# Editing a minibinder against a bacterial polymer-forming cytoskeletal protein

The target is a bacterial polymer-forming cytoskeletal protein.

Target sequence: MKKPKDEINAFLGKDTEFEGKFSFTGAVRIDGKLSGEIFSNGTLIVGESAIIKSQIHVAEMIISGEVHGDIFAEKKIEITVPGKLFGNIQTPKLVLEEGVIFEGNCKMKDLKEEKKKDPDLSPKKTEGLSILK

Starting minibinder sequence: SSEAARRFVEGLRESGLKVEKFDVEPAFKDNRVYIPLDLEVYTPNGEKNSYGGKAIQPPPYEVEDPLEIARVKSLYLKEFLEEFLELVKMASSQ

This is the structural model for those sequences.
């Protein structure tokens, strides 16, 4: 039962709506309605009762509620039942539980293996050699 | 400023956060409580977390009496700030 990240207090009770911009470094769970923008180098957890309409930039995202918008996740997006995601996403790892809904495009972020092979192509002298995505 | 707002700031500081900016002013219209919010804090590691916008919460029933409106605004502000304090503490921990 000891899962520190899984014991995050819920924010935005079921009937509460927030419009605005969140910028944070740790983990956050949202259970209400949120619109606007979310920026973090941490984790966003979307509870089953949540409805999110936002542009989202995070490291990791776990979706059990309903999300509309564009998502950039540096490490991973996971959608668990009864989660629904409508929009375009970019992430190196996408995990979909059986029975979820995802409608939109998914673009894999730059491959981690390609990043290891590209360091010597970053210099200005080698600009013509790189293969851009 | 309200007692809920003071307790909120005390809670942030007791958690080791430096409060750089905090504004909150509840309002009531169209049978909804609006809580405009602007908060900037620095974590002990020197990172800046910021939260801006407004929370919107309808009461469970229509409220027209001015005294009840004041009570609903105060209650919802208190409840919101108690939840928000925990969020900011968790979002700021390593």
């Amino acid at each position: 039962m000891k899962k520190p990240k899984d014991e995050i207090n819920a924010f935005l009770g079921k009937d509460t709506e927030f419009e605005g911009k969140f910028s944070f470094t740790g983990a956050v769970r949202i259970d209400g309605k949120l619109s606007g923008e979310i920026f973090s180098n941490g984790t966003l957890i979307v509870g089953e009762s949540a409805i999110i309409k936002s542009q989202i930039h995070v490291a990791e995202m776990i979706i059990s509620g309903e999300v509309h918008g564009d998502i950039f996740a540096e490490k991973k997006i996971e959608i668990t039942v009864p989660g629904k995601l409508f929009g375009n996403i970019q992430t190196p790892k996408l995990v979909l539980e059986e029975g979820v809904i995802f409608e939109g495009n998914c673009k894999m972020k730059d491959l981690k293996e390609e990043k290891k092979k590209d360091p010597d192509l970053s210099p200005k002298k080698t600009e013509g050699l790189s293969i851009l995505k | 400023s309200s007692e809920a707002a003071r307790r909120f700031v005390e809670g942030l500081r007791e958690s080791g956060l430096k409060v750089e900016k905090f504004d909150v002013e509840p309002a009531f219209k169209d049978n909804r409580v609006y809580i405009p919010l602007d908060l900037e804090v620095y974590t002990p590691n020197g990172e800046k977390n910021s939260y801006g916008g407004k929370a919107i919460q309808p009461p469970p029933y229509e409220v027209e009496d001015p005294l009840e409106i004041a009570r609903v605004k105060s209650l919802y502000l208190k409840e919101f700030l108690e939840e928000f304090l925990e969020l900011v503490k968790m979002a700021s921990s390593q």

All structures and effects on binding described here are computed predictions, and none has been tested by experiment.

## Design 1: Ala91 to Ile

Changing Ala91 to Ile in the binder's second helix gives a design that ranks far lower than the starting sequence. The alanine rests against target Phe24, while its backbone hydrogen-bonds to target Thr25 and Gly26. With isoleucine, the binder cannot be placed on the target with confidence. A branched side chain is probably too bulky for so close an approach. The starting sequence remains the current lead.

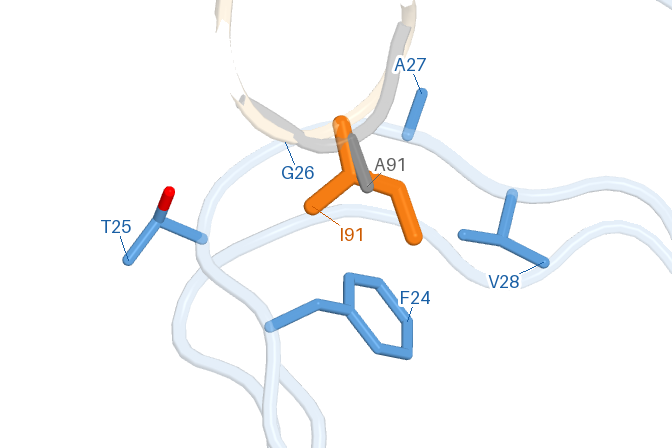
Ala91 to Ile, overlaid on the earlier pose near target Phe24 to Val28, with the old side chain gray, the new one orange and target residues blue. In every panel, a dashed line is a polar contact in that particular model; some don't hold up in repeat predictions, and the text doesn't count them.

## Design 2: Pro58 to Glu and Ala91 to Met

This design combines Pro58 to Glu with Ala91 to Met and ranks far lower than the current lead. Binder Pro58, in a loop, only grazes target Asp15, and the edited binder has no reliable modeled position. Methionine may crowd target Phe24, or glutamate may repel the aspartate and loosen the loop. The two effects cannot be separated.

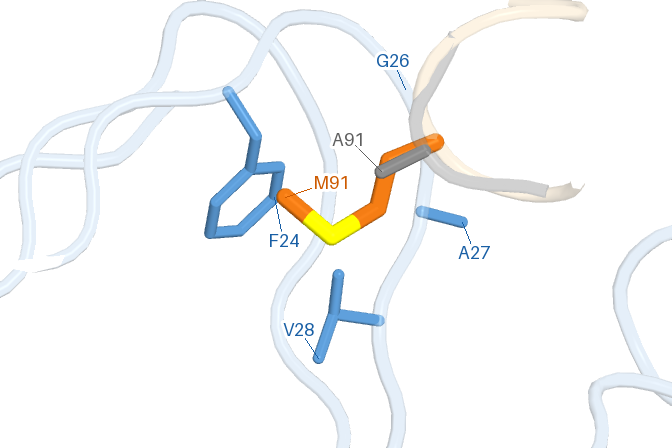
Ala91 to Met, overlaid on the earlier pose beside target Phe24, Gly26, Ala27 and Val28.

## Design 3: Gly52 to Asn

With Gly52 changed to Asn, the design ranks about level with the current lead, which stays in place. Position 52 lies in the binder's fourth strand, which pairs with a target strand through backbone hydrogen bonds. Glycine and asparagine both make the backbone bond to target Lys21, and the added side chain finds no further partner.

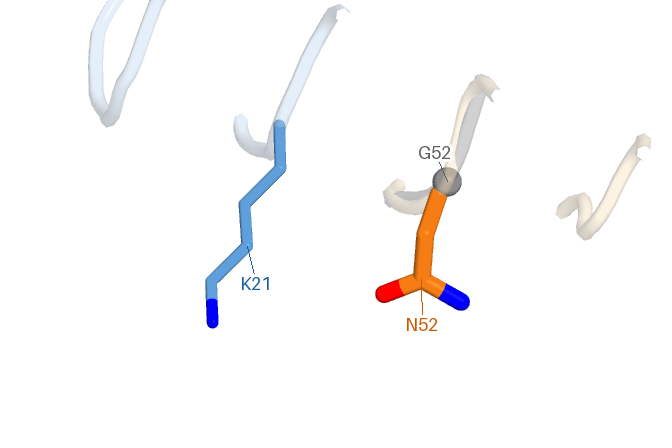
Gly52 to Asn beside target Lys21.

## Design 4: Gly52 to Ser

The edit Gly52 to Ser ranks higher and becomes the current lead. The backbone bond to target Lys21 is unchanged, so the contacts do not explain the gain. Serine generally suits a β-strand better than glycine or asparagine does, and it may help hold the binder's strand in shape for pairing.

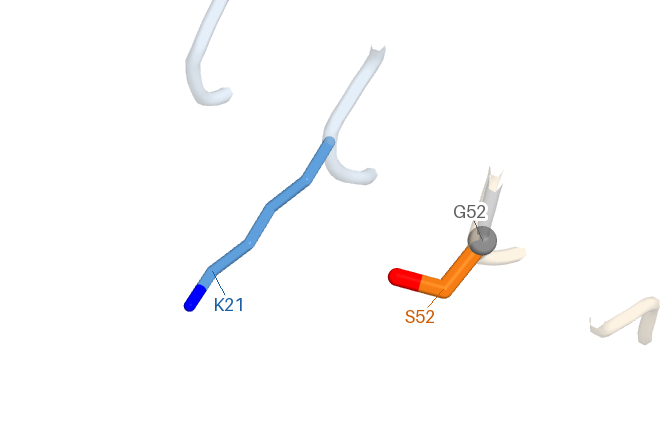
Gly52 to Ser beside target Lys21.

## Design 5: Ala91 to Ser

Replacing Ala91 with Ser ranks lower than the current lead. The alanine's contact with target Phe24 and its backbone bond to target Gly26 both disappear, and serine lies against target Val28 instead. Since serine is only a little larger, the result suggests that this site favors a nonpolar side chain as well as a small one.

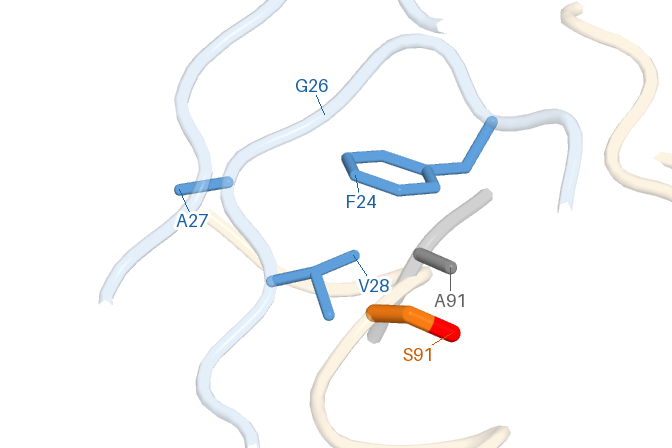
Ala91 to Ser among target Phe24, Gly26, Ala27 and Val28.

## Design 6: Glu83 to Trp

When Glu83 in the binder's second helix becomes Trp, the design ranks far lower. Glutamate lightly touches target Phe11, Leu12 and Gly13, whereas tryptophan only brushes Gly13. A new contact between binder Pro60 and target Ile8 does not compensate. The large ring apparently finds no pocket along this target loop and may disturb how the binder sits.

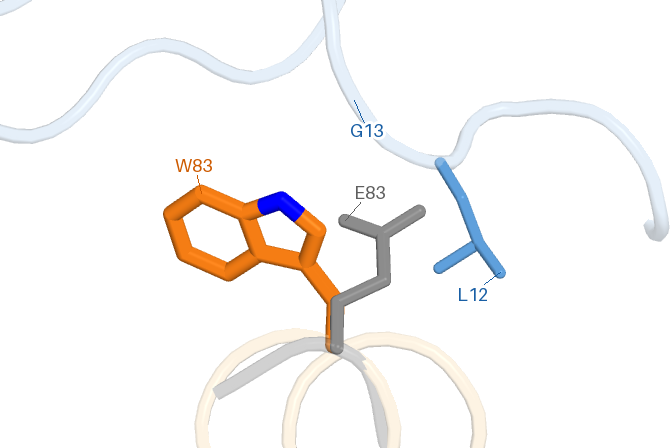
Glu83 to Trp near target Leu12 and Gly13, with the old binder overlaid on the new pose.

## Design 7: Glu47 to Met and Tyr51 to Gly

Two edits in the pairing strand, Glu47 to Met and Tyr51 to Gly, together rank far lower than the current lead. Methionine preserves glutamate's contact with target Thr25. Glycine, however, removes the ring that lies against target Phe22 and Phe24, leaving only faint contact with target Lys21 and Phe22. Binder Glu83 gains a contact with target Leu12. The missing ring is the likelier cause of the drop, although this design does not isolate it.

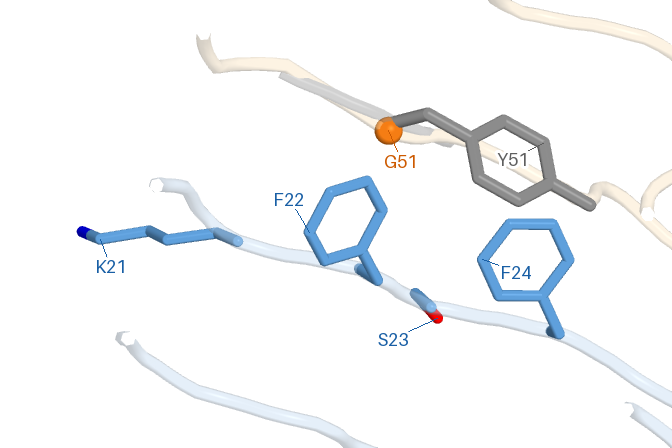
Tyr51 to Gly opposite target Lys21, Phe22, Ser23 and Phe24.

## Design 8: Asn49 to Tyr

A design carrying Asn49 to Tyr ranks far lower. In the current lead, this strand asparagine sits against target Phe24 and hydrogen-bonds to target Thr25. With tyrosine, the predicted placement of the binder becomes uncertain. A compact amide can probably satisfy both neighbors in a space too tight for an aromatic ring.

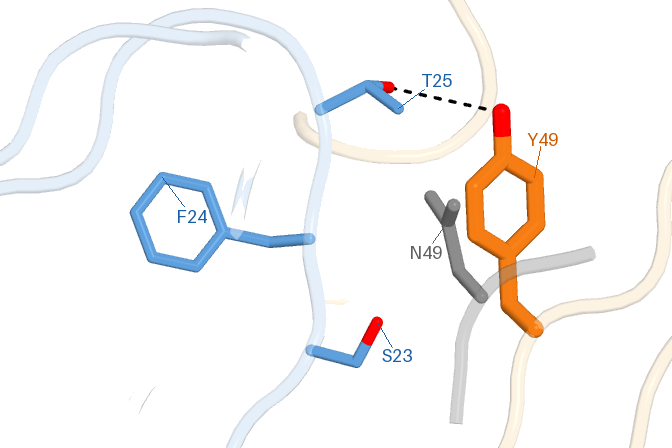
Asn49 to Tyr near target Ser23, Phe24 and Thr25.

## Design 9: Tyr51 to Phe

Changing Tyr51 to Phe ranks higher, and this design, which retains Ser52, becomes the current lead. Both rings nestle against target Phe22 and Phe24, and they differ only by tyrosine's hydroxyl. Burying a polar group without a partner is costly, so the plain ring may suit these hydrophobic surroundings better.

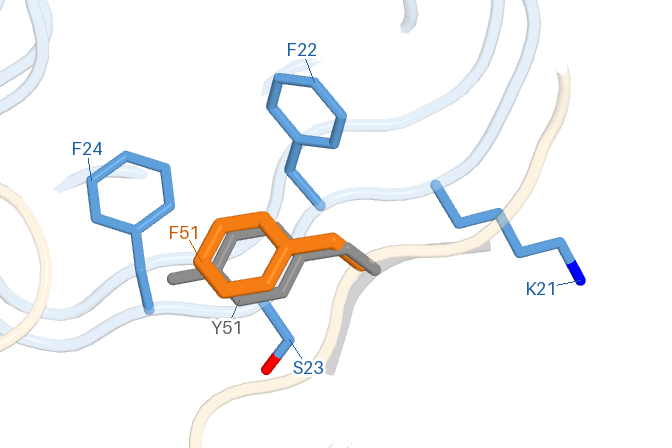
Tyr51 to Phe opposite target Lys21, Phe22, Ser23 and Phe24.

## Design 10: Ser52 to Asn

The edit Ser52 to Asn ranks lower than the current lead. The backbone bond to target Lys21 persists, and binder Glu83 even gains contact with target Phe11, so the contacts do not account for the decline. The result agrees with designs 3 and 4 and may again reflect serine's better fit to a strand.

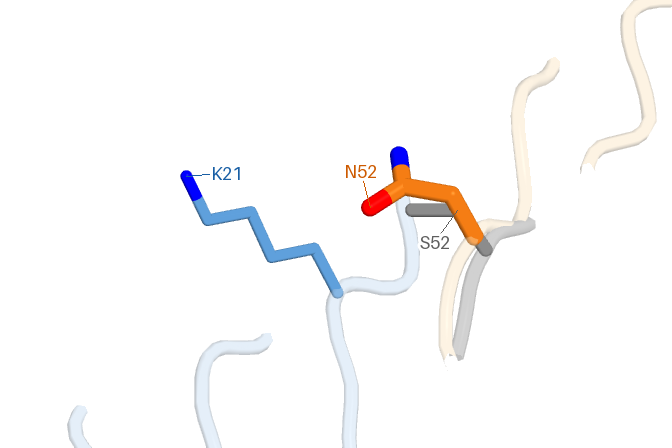
Ser52 to Asn beside target Lys21.

## Design 11: Asn45 to Ser and Gln57 to Arg

Together, Asn45 to Ser and Gln57 to Arg rank higher, and both join Phe51 and Ser52 in the current lead. Binder position 45 lies in a loop and makes no lasting contact with the target in either form. At the end of the pairing strand, glutamine's hydrogen bond to target Thr16 gives way to arginine's glancing contact with target Asp15 and Thr16. A positive charge may suit that acidic neighborhood, but no salt bridge is seen, and neither edit can be credited alone.

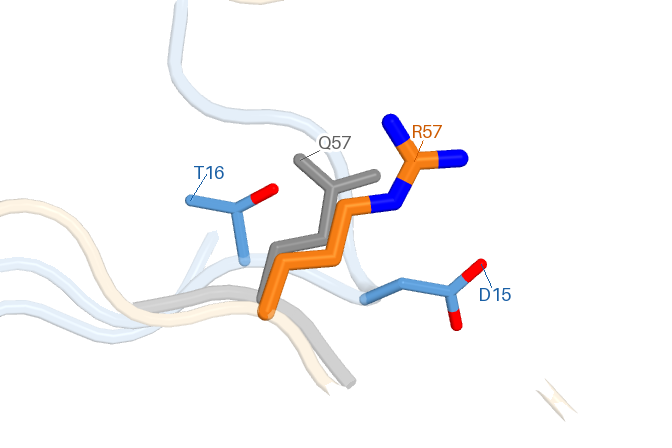
Gln57 to Arg near target Asp15 and Thr16.

## Design 12: Ala91 to Ser

Made on the current lead, Ala91 to Ser again ranks lower. The binder's backbone bonds shift from target Thr25 and Gly26 to Gly26 and Ala27, and the contact with target Phe24 is lost. Binder Arg57 settles against target Thr16 without offsetting the change. Both serine designs give up the Phe24 contact, which suggests that alanine's methyl group matters there.

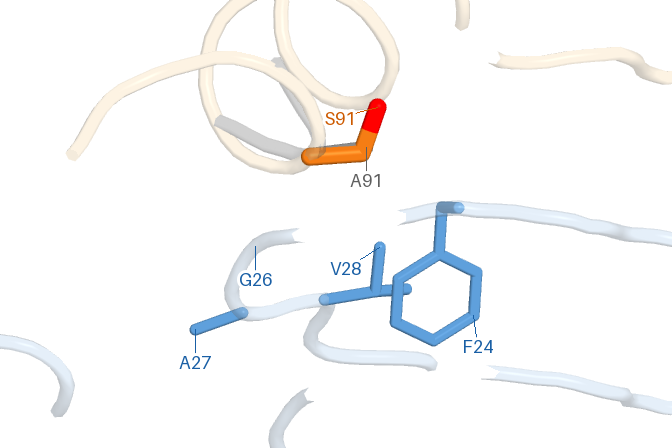
Ala91 to Ser near target Phe24, Gly26, Ala27 and Val28, with the old binder overlaid on the new pose.

## Design 13: Gly53 to Leu and Ile56 to His

Pairing Gly53 to Leu with Ile56 to His, both in the fourth strand, ranks far lower. Glycine skims target Phe18, Glu19 and Gly20, whereas leucine reaches target Phe22. Histidine keeps the backbone bond to target Glu17 but leans on that residue instead of target Glu19.

The losses spread further. Binder Leu37 leaves target Phe18, binder Phe51 leaves target Phe24, and binder Lys54 loses its salt bridge to target Glu19. Leucine may wedge the surfaces apart, though histidine could also contribute.

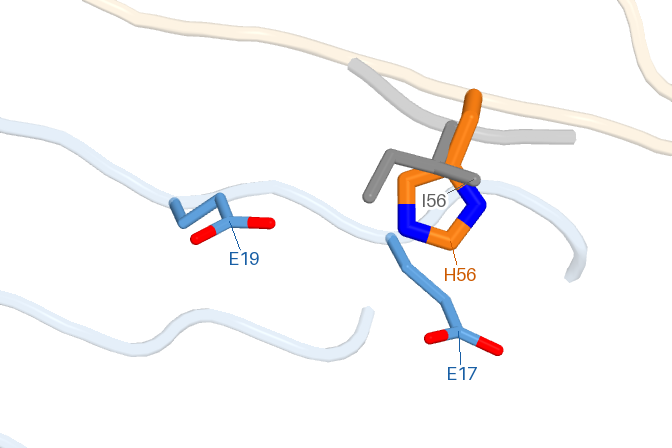
Ile56 to His beside target Glu17 and Glu19.

## Design 14: Glu47 to Asp and Glu86 to Asp

With the edits Glu47 to Asp and Glu86 to Asp, the ranking is essentially unchanged, and the current lead stands. The shorter acid at binder position 47 still touches target Thr25 but loses its hydrogen bond. In the second helix, binder Asp86 meets target Ile8, where glutamate has no consistent contact. The effects may be small, or they may cancel.

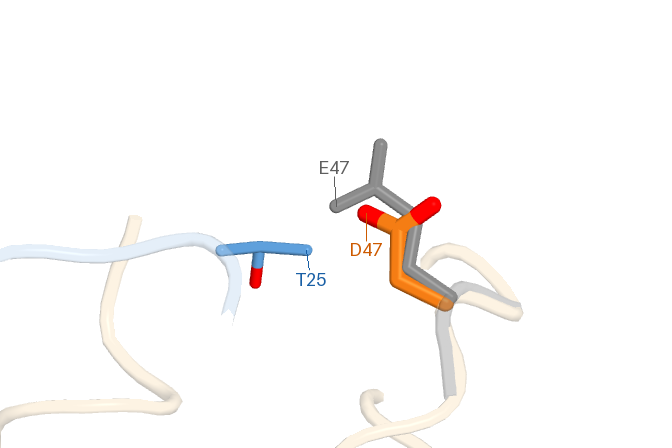
Glu47 to Asp beside target Thr25.

## Design 15: Lys54 to His

The Lys54 to His design ranks about the same as the current lead and is not carried forward. Histidine keeps this strand position's backbone bond and close contact with target Glu19, replacing the salt bridge with a hydrogen bond. A polar partner for the glutamate appears sufficient, even without a full positive charge.

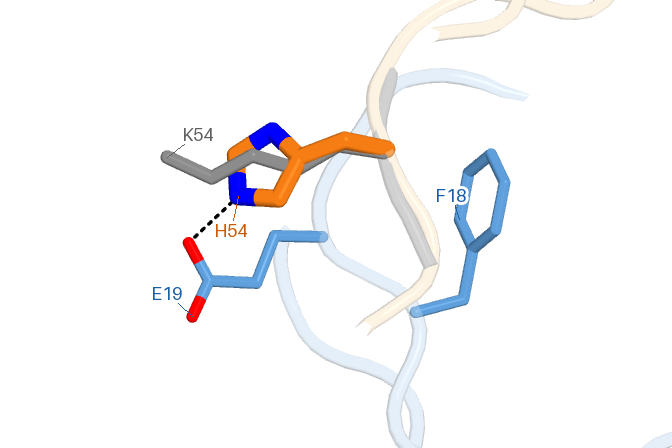
Lys54 to His near target Phe18 and Glu19.

## Design 16: Glu83 to Arg

Exchanging Glu83 for Arg ranks lower. In the current lead, the glutamate hydrogen-bonds to the backbone of target Gly13, while arginine merely grazes target Ala10 and Phe11. A carboxylate can accept a hydrogen bond from a backbone NH group and arginine's side chain cannot, which may explain the preference.

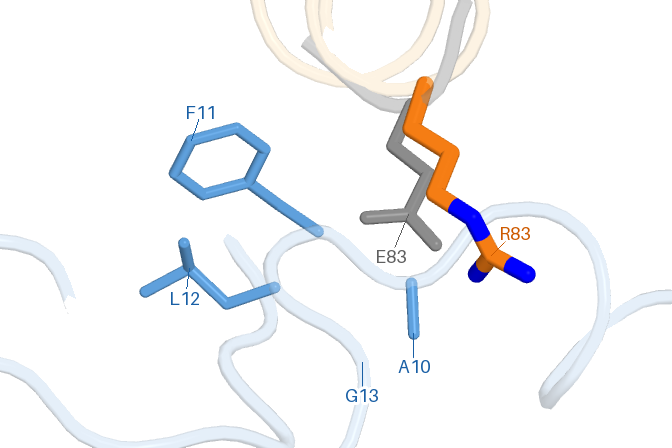
Glu83 to Arg along target Ala10, Phe11, Leu12 and Gly13.

## Design 17: Phe51 to Met

With Phe51 changed to Met, the design ranks far lower. Methionine still meets target Phe22 but no longer reaches target Phe24. Nearby, binder Glu47 and Asn49 lose their hydrogen bonds to target Thr25, and Glu47 loses its close contact there too. Hydrophobicity alone seems insufficient. A rigid ring spanning both target phenylalanines probably also steadies this end of the binder's strand.

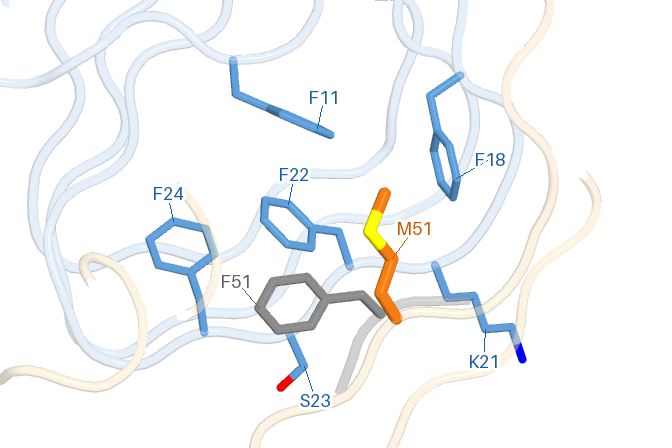
Phe51 to Met among target Phe11, Phe18, Phe22 and Phe24.

## Design 18: Lys54 to Asp and Glu83 to Leu

The combination of Lys54 to Asp and Glu83 to Leu ranks lower than the current lead. Aspartate retains only the backbone bond to target Glu19, giving up the salt bridge and side-chain contact while bringing like charges together. Leucine loses the hydrogen bond to target Gly13 and makes no persistent contact in its place. Either edit could account for the decline.

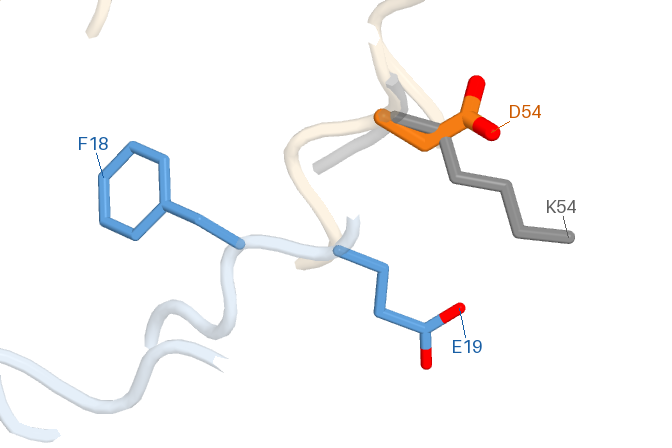
Lys54 to Asp near target Phe18 and Glu19.

## The final design

Design 11 is the best overall. It carries Asn45 to Ser, Tyr51 to Phe, Gly52 to Ser and Gln57 to Arg, ranks far higher than the starting sequence, and has a confidently predicted interface.

Final sequence: SSEAARRFVEGLRESGLKVEKFDVEPAFKDNRVYIPLDLEVYTPSGEKNSFSGKAIRPPPYEVEDPLEIARVKSLYLKEFLEEFLELVKMASSQ

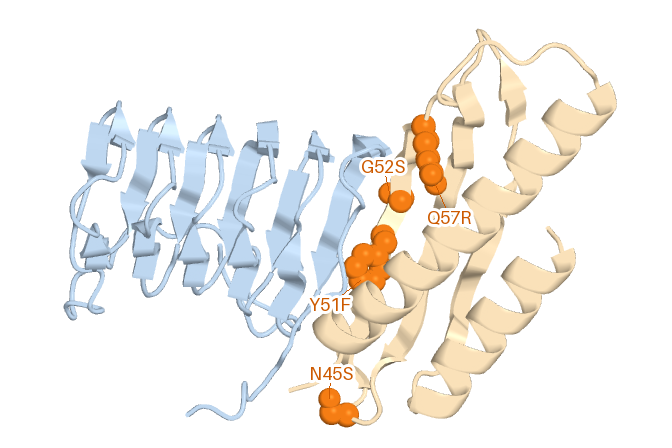
The final complex, with the target pale blue, the binder pale orange and side chains that differ from the start shown as orange spheres.

## What this target wants from a binder

The predictions favor a strand that pairs with the target's backbone, using binder positions 50, 52, 54 and 56 opposite target Ser23, Lys21, Glu19 and Glu17. They also favor hydrophobic cover beside that pairing. Binder Leu37, Ala55 and Phe80 meet target Phe18, binder Leu87 meets target Phe22 and Val28, and binder Met90 meets target Ile8, although none of these binder positions is varied here.

The clearest predicted preferences surround target Phe24. Among the binder residues tried, phenylalanine is best at position 51, a compact asparagine at 49 and a small, nonpolar alanine at 91. Elsewhere, serine is preferred at 52, lysine or histidine at 54 partners target Glu19, and glutamate at 83 suits the backbone of target Gly13. Ser45 and Arg57 are supported only as a pair.

The models argue against adding bulk at binder positions 49 and 91, making 91 polar, removing the ring at 51, or placing tryptophan or arginine at 83. Leucine at 53 and an acid at 54 also look unfavorable, though each is seen only alongside another edit.